Target, a dinitrogenase iron-molybdenum cofactor biosynthesis domain-containing protein from Campylobacterota (possibly one domain of it): MKFAAPFKMNKEESAITKVLGKAKYFGIYDDASNQMKVIENKETGGPAIFFELQKEGVEVLLTPHAGPGAVRAAAQTGIRMFYCGSERKLLLEAVKEFQEGKYPEITAGNFQSFH

Starting design, a 71-residue minibinder: SEEDYLLDLAFEYFRYNPRYRGAFNRAMAAHQKRPGESDDAYLDRIFALLREMAARYGVTVAEKPKFDPDD

Co-folded model of the target and the binder:
């Protein structure tokens, strides 16, 4: 399964950023191969990145924030978003907590409550 | 769409800016998804709200907000 998160820096050890719409980097972790990579969002717009993540085979986006455009783009690409908390954390930490069932799914009905 | 992106930036800006967060929280509490409302209909209402708030507070969504909530 491939996981993504918005990154503050172009580094595999980057912290996850709260500003999904402004995020310039995304980390992608494949738990089947235990490999990570960082992609740059060269497009302007958070929703456009969902189509790039879909091309990468990402199934889950772990994020501390989602706007209404992100909710729509996630639905269009089949990517499921989960709220990974407001604490500073790394992608691998968020994947572990996700696999323990700790994160609620972000939906049109609840996205505005996560911050 | 490009407008969806700009409105997501406005959403983030209002959410994380201490100057506007109070008004933003009140607006969100008043605009919750209703039983039976489709996801798209609800999201369209939120986009309309964001356009109204951006105009009301003079926020230019085409410019990058200077506030960084990670700081």

The site on the target includes a helical stretch from P68 to R72, another from F111 to S113, and loops carrying K18 to K22, T44 to G46, H65 and H115. The binder meets it mainly with helices 1 and 3. All structures and effects described here are computed rather than measured, and real binding may differ.

L43R is predicted to bind far more weakly than the starting design. In binder helix 3, L43 rests against target P68, V71, R72 and F111. Arginine loses V71 and F111 and brings a positive charge close to R72, a likely source of repulsion. Binder D40 also loses its salt bridge to R72.

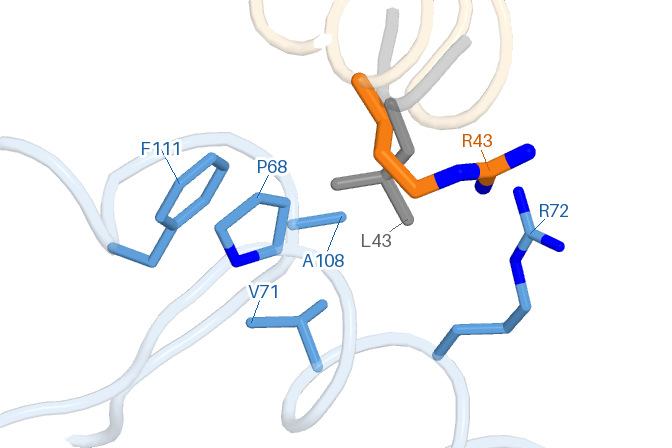
L43R beside target P68, V71, R72 and F111, with the old side chain gray, the new one orange and target residues blue. Dashes in these pictures mark polar contacts in a single prediction; the text follows the consensus of the predictions, so the two can differ.

D44E is expected to make little difference. This helix 3 residue forms a salt bridge with target R72 as either aspartate or glutamate, so the extra length seems easily accommodated.

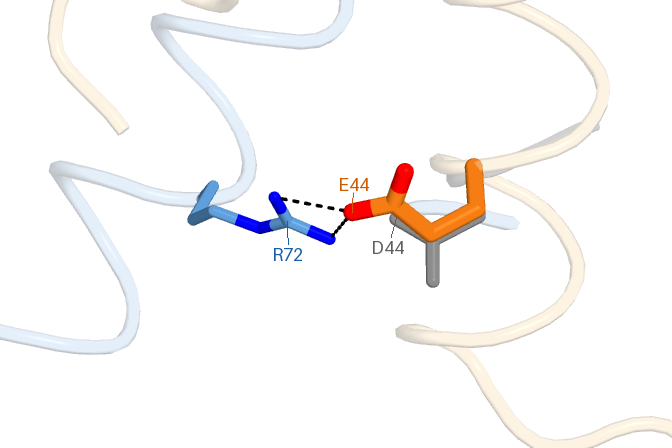
D44E with target R72.

The helix 1 substitution E12D is expected to hurt. Glutamate lies against target V19, G21 and H65 and hydrogen bonds to the backbone of L20 and G21. Aspartate makes only a hydrogen bond to H65, apparently being too short to reach the V19 loop.

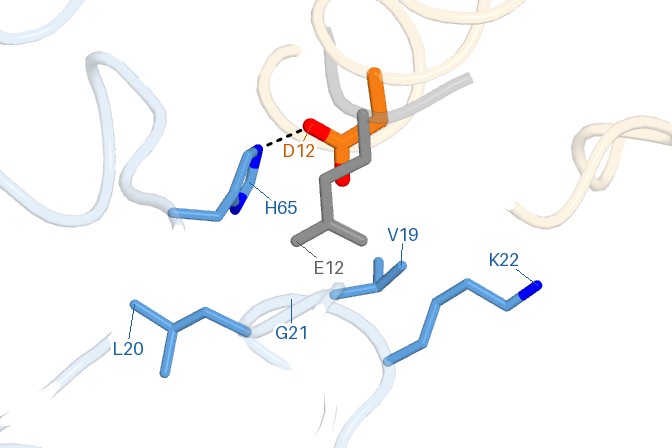
E12D with target V19, L20, G21 and H65.

With D8V, predicted binding is much weaker. From helix 1, D8 accepts hydrogen bonds from the backbone of target G69 and A70, at the start of a helix where exposed amides suit a negative charge. Valine cannot make these bonds, and its contacts with target G21 and G45 seem a poor replacement.

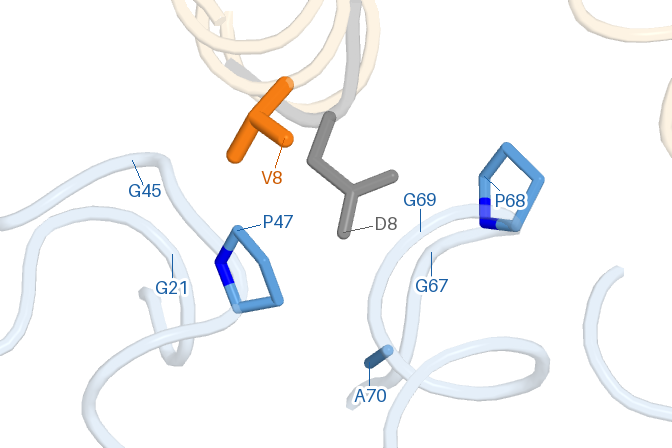
D8V with target G21, G45, G69 and A70.

L9Y/D70S leaves predicted binding about level. In helix 1, tyrosine keeps leucine's contacts with target G21 and K22 and adds hydrogen bonds to the backbone of G21 and G45. In the binder's tail, serine gives up aspartate's contacts with target K8, T17 and K18. A gain may offset a loss, or neither may matter much.

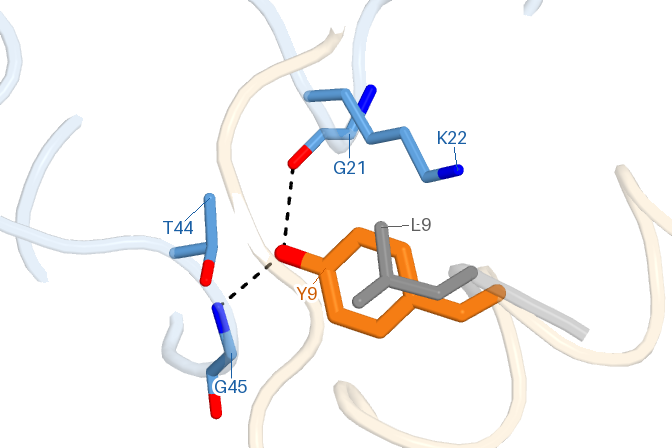
L9Y with target G21, K22 and G45.

D8S/K33Y is expected to hurt badly. Serine keeps the hydrogen bond to the backbone of target G69, but loses the one to A70 along with the charge. In a binder loop, tyrosine touches target G109 as lysine did. Given the valine result, losing D8 is the likelier cause, though the pair is not separated.

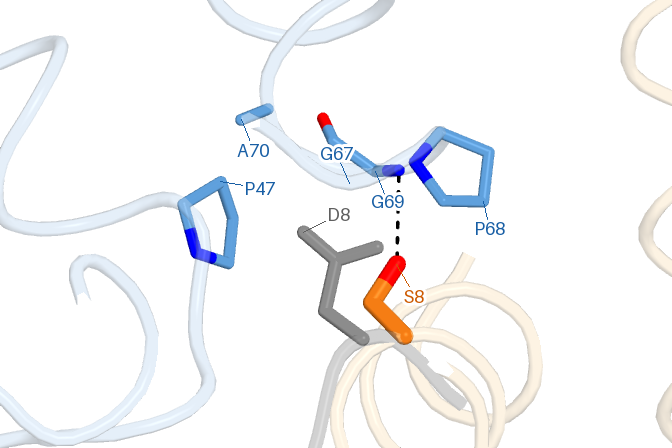
D8S with target G67, G69 and A70.

The mutant L43M/F67Q is predicted to bind much more weakly. Methionine still meets target P68, V71 and F111, but trades R72 for A108, and the backbone of binder D40 loses its hydrogen bond to R72. In the tail, glutamine only grazes target V19 and K22, where phenylalanine had no stable contact. A flexible, unbranched chain may fit position 43 poorly, but F67Q could share the blame.

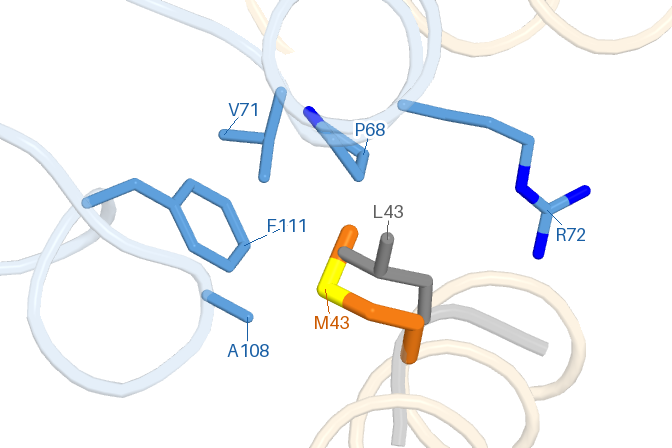
L43M with target P68, V71, R72, A108 and F111.

Weaker binding is predicted for L50P/P65A. Proline removes the contact between L50 and target P68 and may distort binder helix 3. In helix 4, alanine replaces a proline that only brushed target K22, and the binder backbone at 64, 65 and 67 now hydrogen bonds to that lysine. L50P is the more plausible culprit, although it is not tested alone.

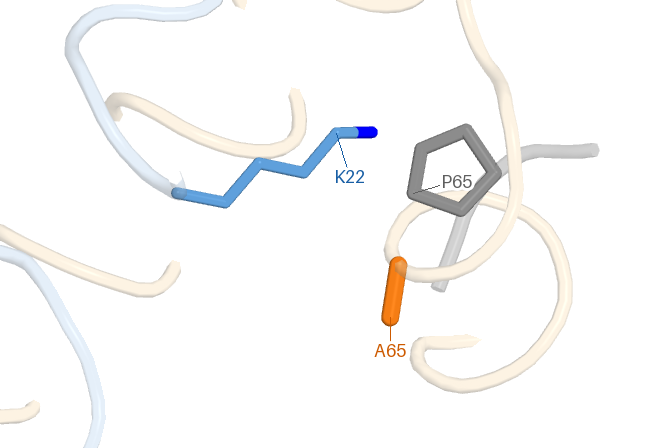
P65A with target K22.

L43K is expected to hurt severely. The mutant has no reliable bound structure, so its contacts cannot be read. As with arginine, a positive charge probably sits badly between target R72 and the nonpolar P68, V71 and F111.

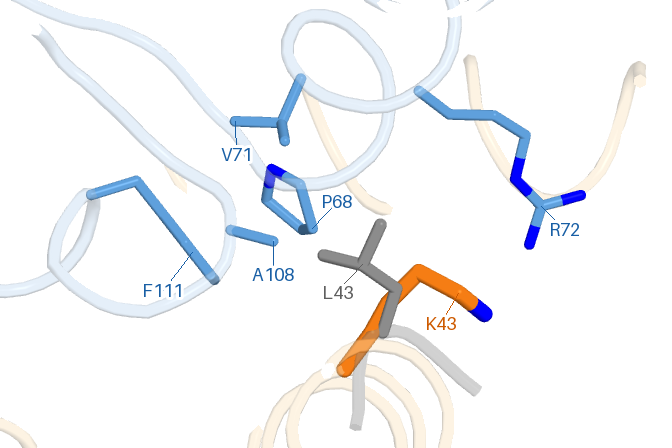
L43K with target P68, V71, R72 and F111.

E12F/F47M is predicted to bind more tightly and becomes the best design so far. Phenylalanine gives up glutamate's hydrogen bonds but lies against target K18, V19 and H65. In helix 3, methionine keeps F47's contacts with target P68 and R72 and loses G69. Neither substitution can be credited alone, but together with E12D, the result suggests that reaching V19 matters more at position 12 than carrying a charge.

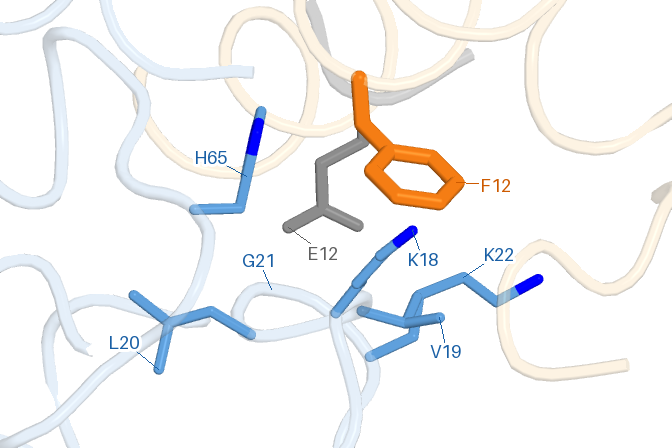
E12F with target K18, V19, G21 and H65.

Added to this design, L43I has essentially no predicted effect and is not kept. Isoleucine retains target P68, V71, R72 and F111, losing only the contact leucine now makes with A108. The patch appears to accept either branched hydrophobic residue.

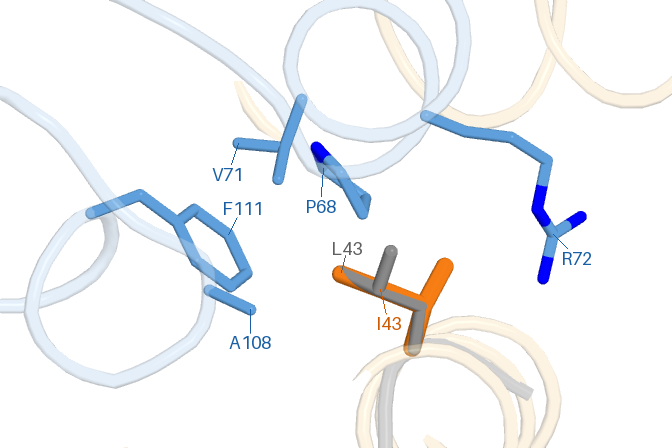
L43I with target P68, V71, R72, A108 and F111.

F11R/D39W is expected to hurt greatly. In helix 1, F11 nestles among target H65, G67, P68, F111 and Q112, while D39 in helix 3 touches only target A108. The mutant cannot be placed with confidence. Putting a charge into the largely nonpolar space around F11 is the likelier problem, though tryptophan's bulk may contribute.

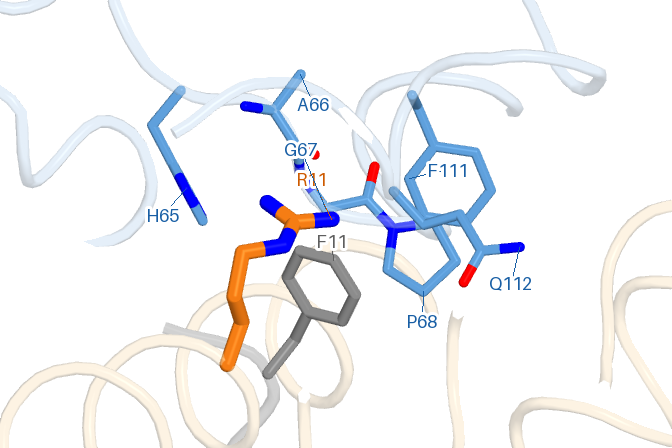
F11R laid onto the earlier design's pose, with target H65, G67, P68, F111 and Q112.

P65E is expected to help and is carried forward. Proline has no lasting target contact here, whereas the new backbone hydrogen bonds to target K22 at binder positions 65 and 67. Binder D70 also gains a salt bridge with target K18. Since alanine allowed similar backbone bonds, removing proline may be what lets this segment settle against K22, and a negative charge plausibly suits the nearby lysines.

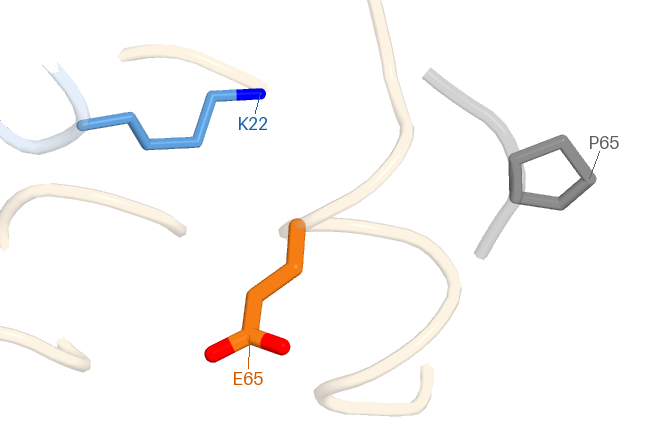
P65E with target K22, the old binder laid onto the new pose.

K64L is predicted to bind more tightly than the best design so far and takes its place. Both residues in this helix 4 position only skim target K22, so direct contacts do not explain the gain. Binder R15 recovers a hydrogen bond to the backbone of target F114 that was lost with P65E. Removing a positive charge may also help, as K64 lay near target K24 in the starting design.

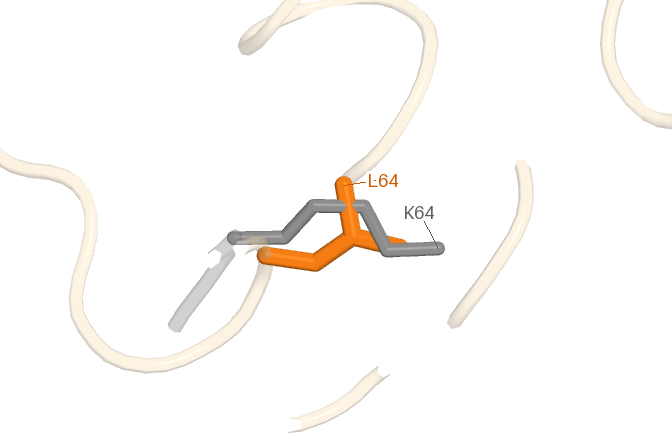
K64L, with no target residue close enough to be drawn.

K33L is expected to neither help nor hurt, and is set aside. Leucine touches target G109 just as lysine does, suggesting that this loop contact does not need a charge.

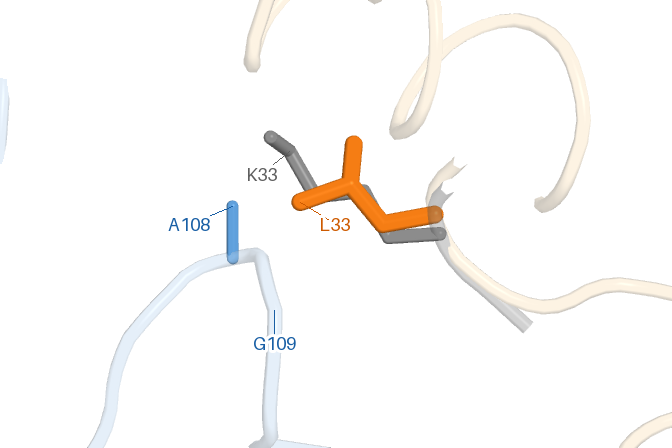
K33L with target A108 and G109.

Predicted binding is much the same with D4E, so it is not adopted. In helix 1, aspartate only grazes target P47, G69 and R72, while glutamate reaches R72 for a salt bridge. Binder M47 loses its contact with R72, and that arginine already pairs with binder D40 and D44, so another partner may add little.

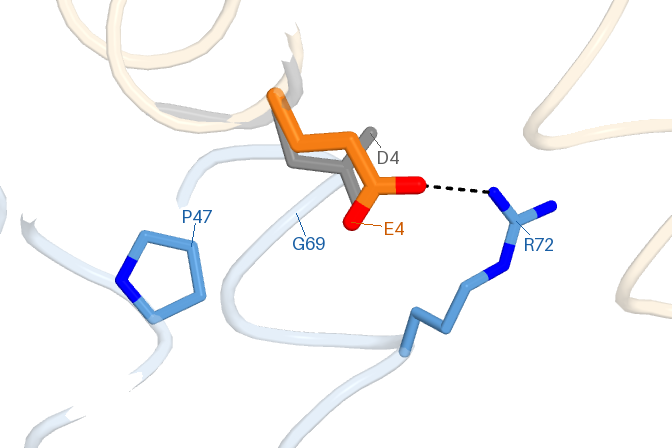
D4E with target P47, G69 and R72.

D44N also leaves predicted binding about where it was. Asparagine replaces the salt bridge to target R72 with a hydrogen bond, and binder D4 picks up a salt bridge to R72, perhaps compensating. D44 stays.

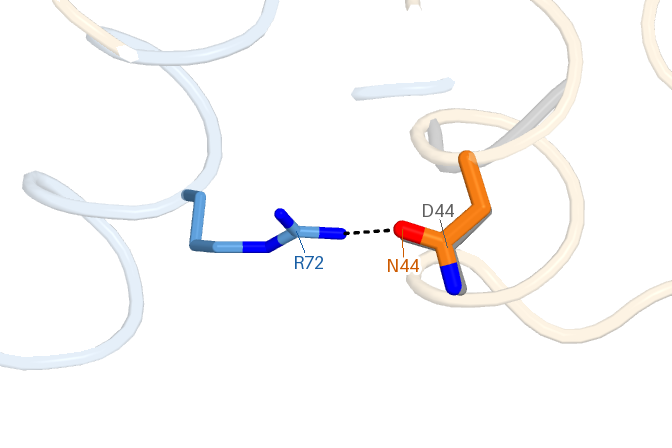
D44N with target R72.

The best design overall carries E12F/F47M/K64L/P65E and is predicted to bind far more tightly than the starting design, with a confidently modelled interface: SEEDYLLDLAFFYFRYNPRYRGAFNRAMAAHQKRPGESDDAYLDRIMALLREMAARYGVTVAELEKFDPDD

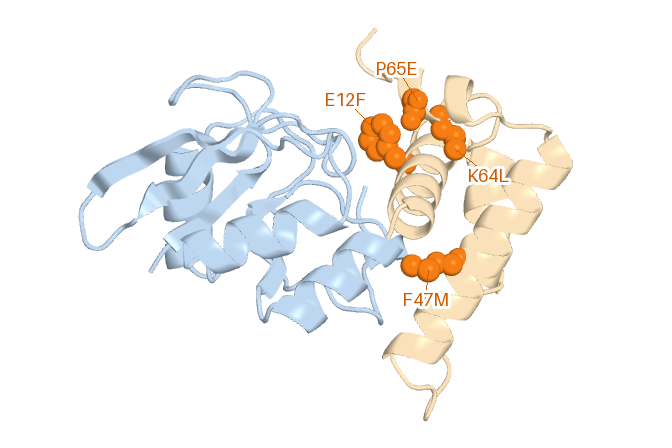
The final complex, with the target pale blue, the binder pale orange and side chains that differ from the start as orange spheres.

The predictions favor a binder that covers target P68, V71 and F111 with nonpolar side chains: leucine or isoleucine at 43, supported by F11, I46, M47 and L50. They favor aspartate at 8, facing the backbone of target G69 and A70, and a side chain at 12 long enough to reach target V19, with phenylalanine in the best design. Near target K22, they prefer glutamate to proline at 65 and leucine to lysine at 64. Target R72 suits acidic or polar neighbors, with some freedom at binder positions 4 and 44, and position 33 accepts lysine or leucine.

The predictions argue against positive charge at 43, valine at 8 and aspartate at 12. Serine at 8, arginine at 11, methionine at 43 and proline at 50 also look unfavorable, though each is seen only alongside another substitution.